User: Which surface of the target does this nanobody cover? The target is a type II toxin-antitoxin PemK/MazF family toxin from a Candidatus Pacearchaeota archaeon.

The target sequence is: MKKEYHKGEVIISHFPFSNLKSSIKRPAVVIANLKGEDLILCQITSKSHISDPYQINLGINDFSEGGLKRESFIKPSIIFTIRKSLILYYAGKVSEKKIKEVEEKICEIICG

The starting nanobody, numbered sequentially along its chain, is: EVQLVESGGGLVQAGGSLRLSCVASGIISSDDAMAWYRQPPGNERDWVATIDGGILNYADSVKGRFTVSRDNAKNTLYLQMNSLEPEDTATYYCWDVDLDIWGQGTLVTVSS

Expert: It covers the target's strand from L88 to G92, the loop from E65 to K69, and residues near the N-terminus and at K25. All structures and binding effects here are computed predictions, not experimental findings.

User: What's the binding outcome of A33->L/G53->K in the nanobody?

Expert: A predicted reduction. In the starting design, A33 in CDR1 rests against target Y89, and G53 in CDR2 grazes target K69. The variant has no reliable pose. Crowding or charge repulsion could be responsible, but the two mutations can't be separated.

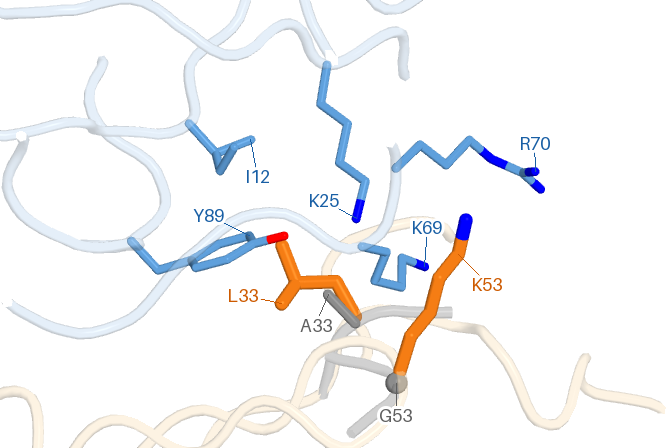
A33->L/G53->K is laid onto the earlier pose near target Y89 and K69, with old side chains gray, new ones orange and target residues blue. Only one of the repeated predictions is pictured each time, with dashes for its possible hydrogen bonds; some don't hold up in repeat predictions, and the text doesn't count them.

User: How would you characterise the impact of A33->V/W95->R on the bound state?

Expert: The modelled bound state is greatly stabilised, making this the current lead. V33 keeps the contact with target Y89 and may fit the ring more snugly. In CDR3, R95 gives up tryptophan's packing against target L88, and binder D52 stops packing against target K69. These contacts don't explain so large a gain, and neither mutation can take sole credit.

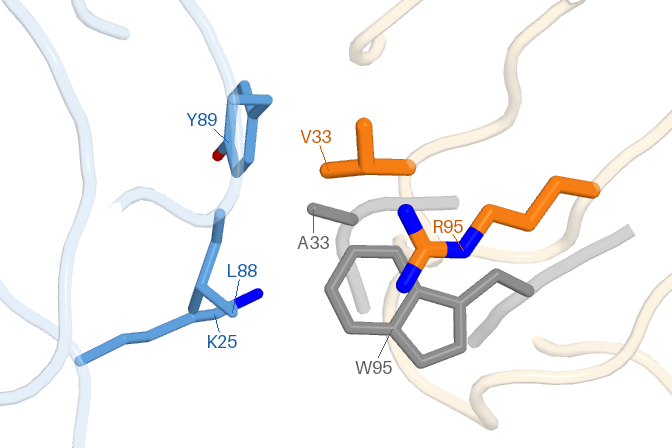
A33->V/W95->R is shown with target K25, L88 and Y89.

User: Is G53->D/N57->A harmful or helpful?

Expert: Very harmful, the predictions suggest. Binder N57 in CDR2 lies against target Y90 and hydrogen-bonds to the backbone of A91, a bond alanine's side chain cannot make. No dependable pose emerges, though G53->D may also be responsible.

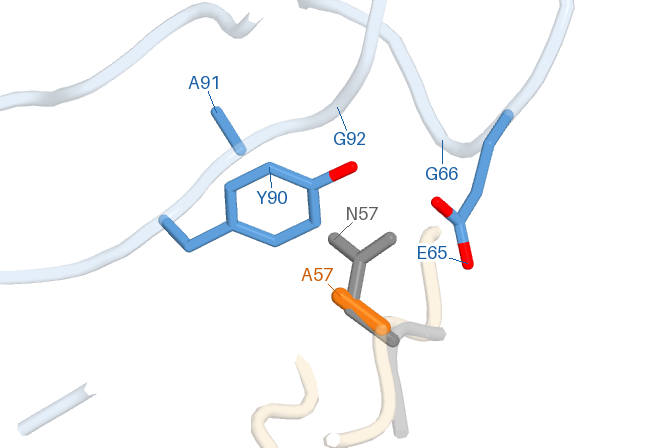
N57->A is shown with target Y90, A91 and G92.

User: What's the binding outcome of G53->D alone?

Expert: A large predicted reduction, again without a settled pose. An acid near target K69 looks attractive, but the CDR2 turn may need glycine's small size or backbone freedom. This mutation suffices for a large loss, leaving the effect of N57->A unknown.

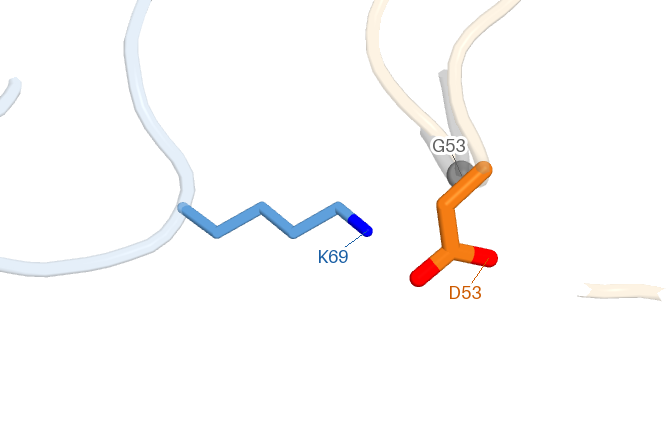
G53->D is shown with target K69.

User: How does N57->Y affect the bound state?

Expert: It is predicted to be strongly destabilised, and the binder can't be placed reliably. Tyrosine probably cannot reproduce the short amide's hydrogen bond to the backbone of target A91.

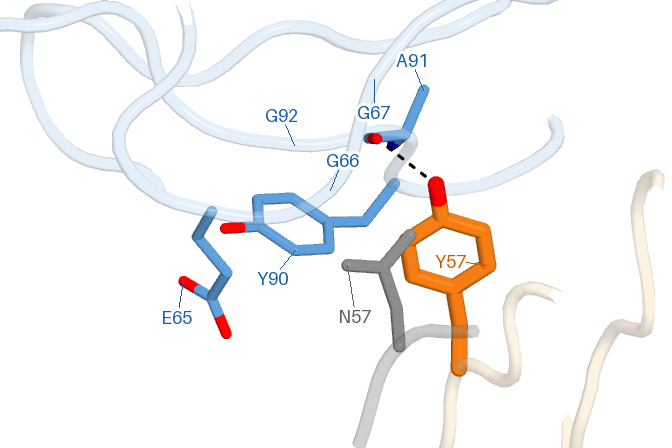
N57->Y is shown with target E65, G66, Y90 and A91.

User: Is V97->W/D98->T harmful or helpful?

Expert: Very harmful, as modelled. In the current lead's CDR3, V97 brushes target L88 and Y89, while D98 forms a salt bridge with target K25. The variant adds bulk and removes that charge, and either could explain why its pose is uncertain.

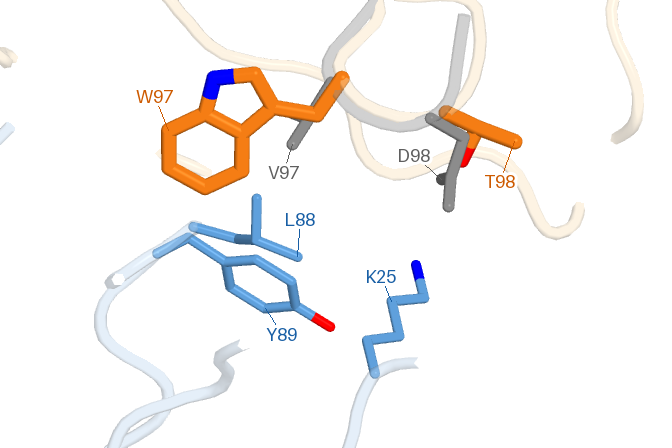
V97->W/D98->T is laid onto the earlier pose beside target K25, L88 and Y89.

User: What's the binding outcome of T50->N?

Expert: A predicted improvement, which carries forward into the current lead. Threonine at this CDR2 position only skims target Y89. Asparagine packs against it and hydrogen-bonds to the backbone of Y90. An exposed strand edge offers unpaired backbone groups, so an amide plausibly suits it.

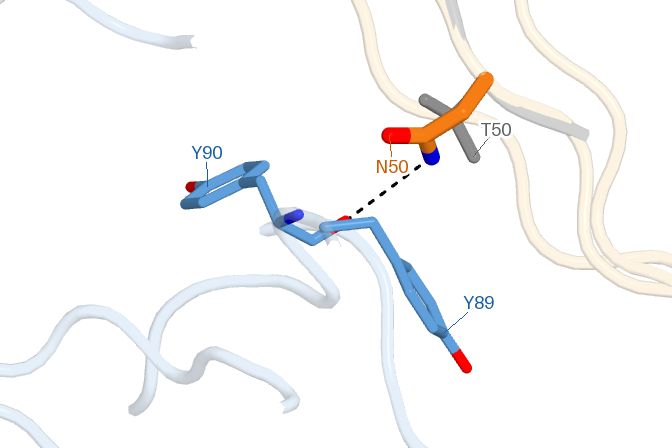
T50->N is shown with target Y89 and Y90.

User: How would you characterise the impact of I55->L/V97->T on the bound state?

Expert: It is sharply destabilised in the prediction, with no trustworthy pose. Binder I55 in CDR2 lies along target G66, G67, L68 and K69, while V97 sits against L88. Leucine changes the branching and threonine adds polarity at a greasy contact, so either could be costly.

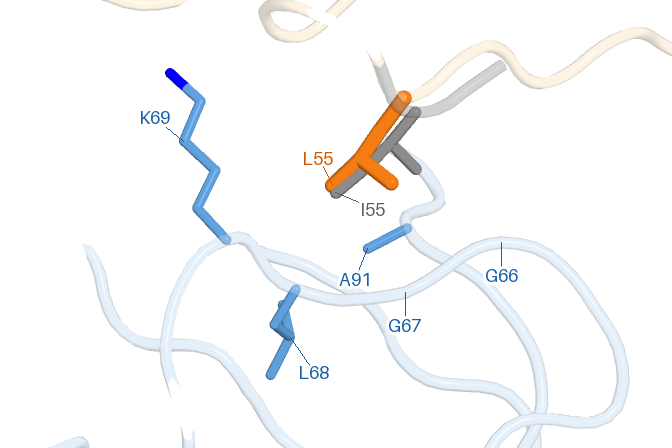
I55->L is shown with the target loop from G66 to K69.

User: Is N57->L/R95->M harmful or helpful?

Expert: Very harmful, by prediction, and the pose is unresolved. In the current lead, N57 hydrogen-bonds to the backbone of target Y90 and A91, whereas R95 hardly reaches L88. Losing the amide is the likelier cause, though this pairing doesn't prove it.

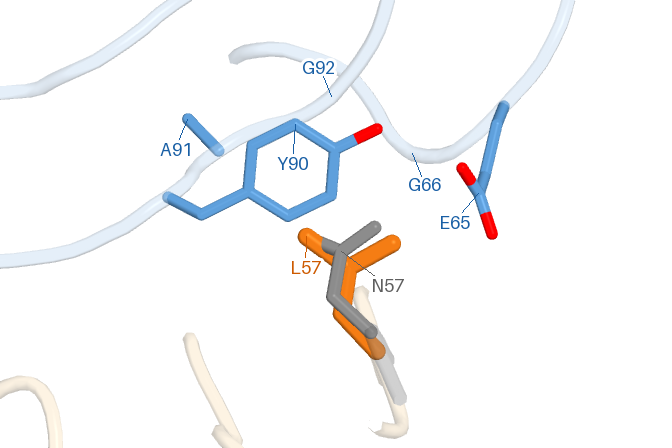
N57->L is shown with target E65, G66, Y90 and A91.

User: What's the binding outcome of D31->L?

Expert: A computed reduction. D31 in CDR1 only grazes target K69, and leucine makes no lasting contact. Binder D32 gains a salt bridge with K69 and D52 gains packing against target Y89, so the contacts don't account for the decline.

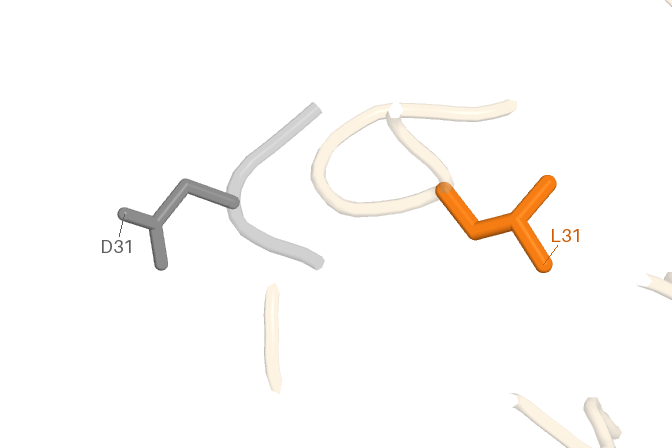
D31->L is shown with the old binder laid onto the new pose and no target residue close enough to draw.

User: What does I55->V/N57->H do to the bound state?

Expert: It is expected to be heavily destabilised, and no convincing pose appears. Valine offers less surface to the target's G66 to K69 loop, and histidine may not match asparagine's bonding geometry at Y90 and A91. Their shares of the loss are unknown.

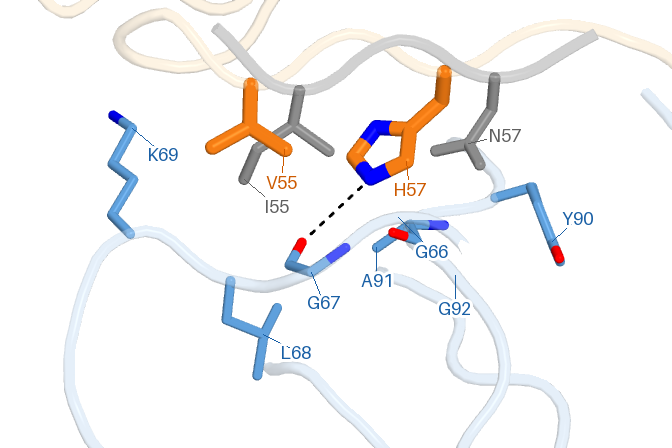
I55->V/N57->H is shown with target G66 to K69 and Y90 to G92.

User: Is I55->M harmful or helpful?

Expert: Very harmful, according to the model, which yields no firm pose. Methionine is hydrophobic too, so isoleucine's compact, branched shape probably matters for its fit against the target's glycine-rich loop.

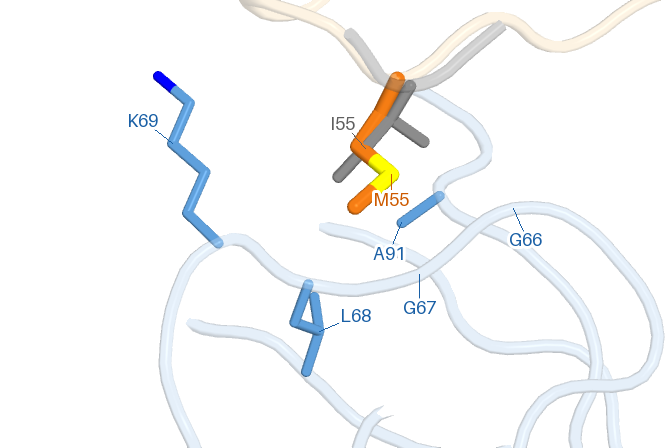
I55->M is shown with target G66 to K69 and A91.

User: What's the binding outcome of L56->G?

Expert: A large predicted reduction. Neither residue makes steady target contact from this CDR2 position, but neighbouring I55 loses its packing against target K69, while D52 gains some against Y89. Glycine may loosen the stretch that positions I55 and N57.

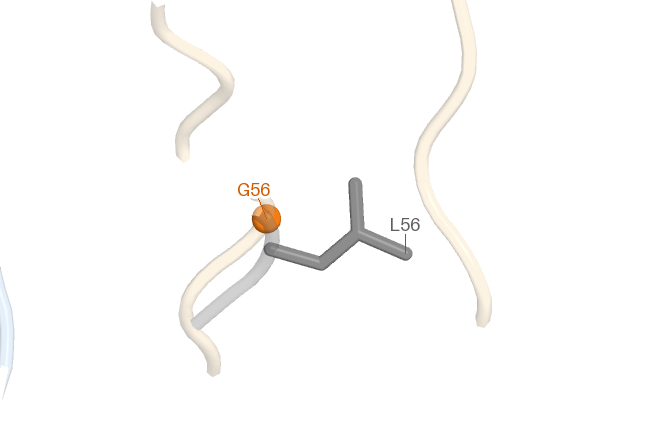
L56->G is shown with no target residue close enough to draw.

User: How would you characterise the impact of L99->K on the bound state?

Expert: The computed bound state is stabilised, and this variant becomes the current lead. Neither leucine nor lysine at this CDR3 position touches the target consistently, so direct contacts offer no explanation.

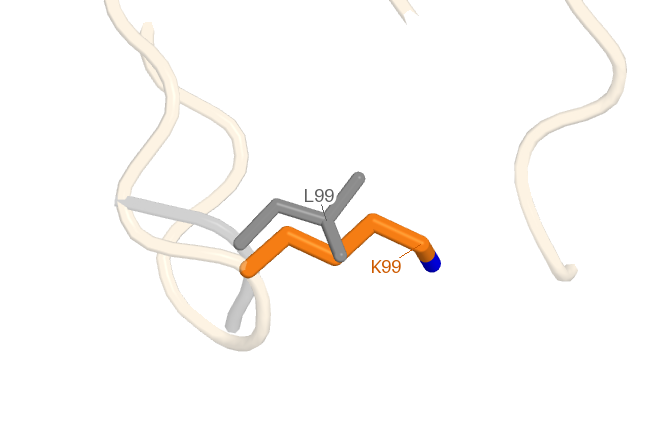
L99->K is shown with no target residue near enough to draw.

User: Is N57->Y harmful or helpful in this new background?

Expert: Predicted to be very harmful here too, with no reliable pose. The current lead's N57 bonds to the backbone of target Y90 and A91, and a bulky ring seems a poor substitute.

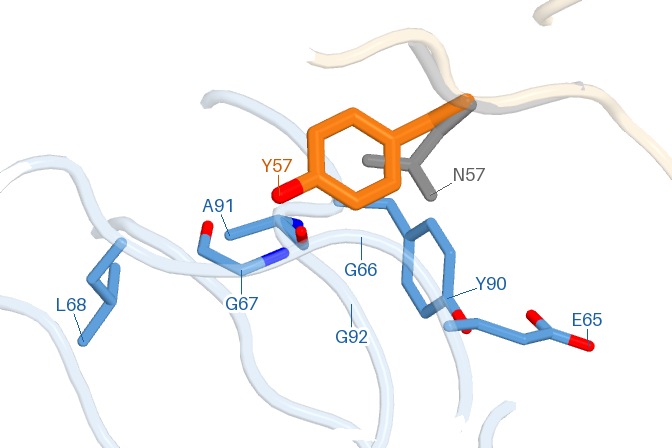
N57->Y is laid onto the earlier pose near target G66, Y90 and A91.

User: What's the binding outcome of I55->H/D98->E?

Expert: A modelled reduction. E98 preserves the salt bridge to target K25. H55 still meets target G66 and G67 but loses L68 and K69, and binder D52 no longer packs against K69. Thinner coverage of the loop is a plausible cause, though glutamate may contribute.

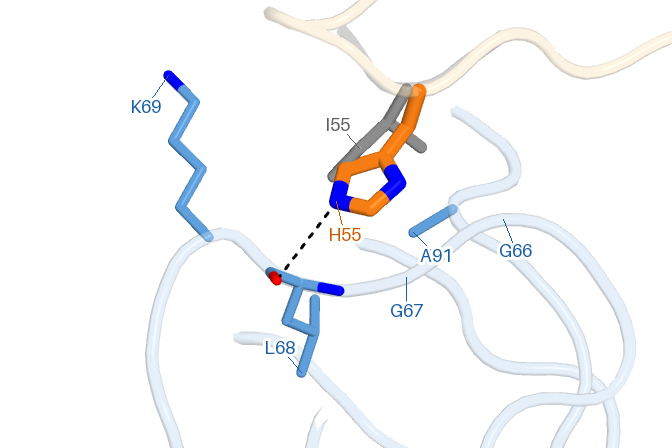
I55->H is shown with target G66 to K69 and A91.

User: How does G53->D/I55->Y affect the bound state?

Expert: It is strongly destabilised in the model. D53, like glycine, only skims target K69. Y55 covers target G66 to L68 and adds a hydrogen bond to the L68 backbone, but both it and binder D52 lose their packing against K69. G53->D is already costly alone, so tyrosine's own effect is unclear.

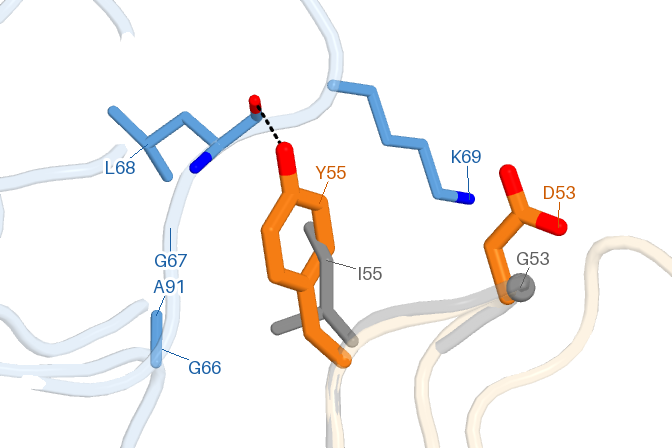
G53->D/I55->Y is shown with the target loop from G66 to K69.

User: Is D31->G/N57->L harmful or helpful?

Expert: Very harmful, the prediction says. Position 31 still just brushes target K69. L57 packs against target E65, G66, Y90 and A91 but forfeits the backbone hydrogen bonds, while binder D52 and I55 stop packing against K69. Broader packing seems not to replace the amide, although D31->G isn't ruled out as a cause.

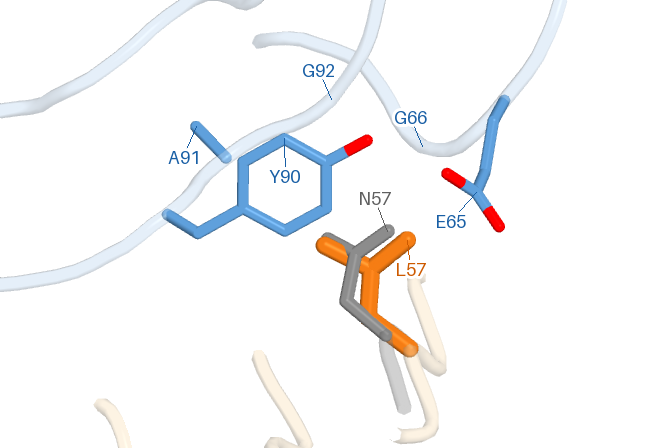
N57->L is shown with target E65, G66, Y90 and A91.

User: Which design is best overall?

Expert: The one carrying A33->V/T50->N/W95->R/L99->K. It is predicted to bind far better than the starting nanobody, with moderate confidence in its interface.

Its sequence is: EVQLVESGGGLVQAGGSLRLSCVASGIISSDDVMAWYRQPPGNERDWVANIDGGILNYADSVKGRFTVSRDNAKNTLYLQMNSLEPEDTATYYCRDVDKDIWGQGTLVTVSS

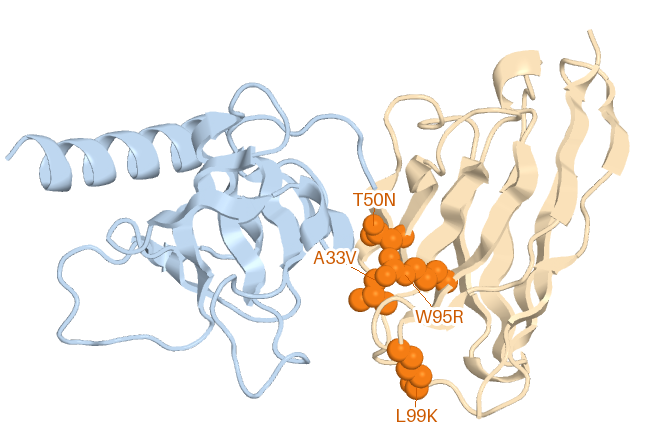
The final complex is shown with the target pale blue, the binder pale orange and side chains that differ from the start as orange spheres.

User: What does this target want from a binder?

Expert: The predictions favor short amides along the target's strand: binder N50 bonds to the backbone of Y90, and N57 to that of Y90 and A91. They also favor isoleucine at binder position 55, spanning target G66 to K69.

Around that core, binder V33 meets target Y89, V97 meets L88, and framework W47 covers M1, K2 and Y90. Salt bridges join binder D52 to target K69, D98 to K25, and framework K63 to E65. None of these supporting residues is mutated alone, so their individual importance is uncertain. R95 and K99 belong to the favored design without a clear contact role.

The predictions argue against tyrosine at 57, methionine at 55, aspartate at 53, glycine at 56 and leucine at 31. Every variant that replaces N57, I55 or G53 fares worse, so the safest course is to preserve that CDR2 segment, including L56, which may support it without touching the target.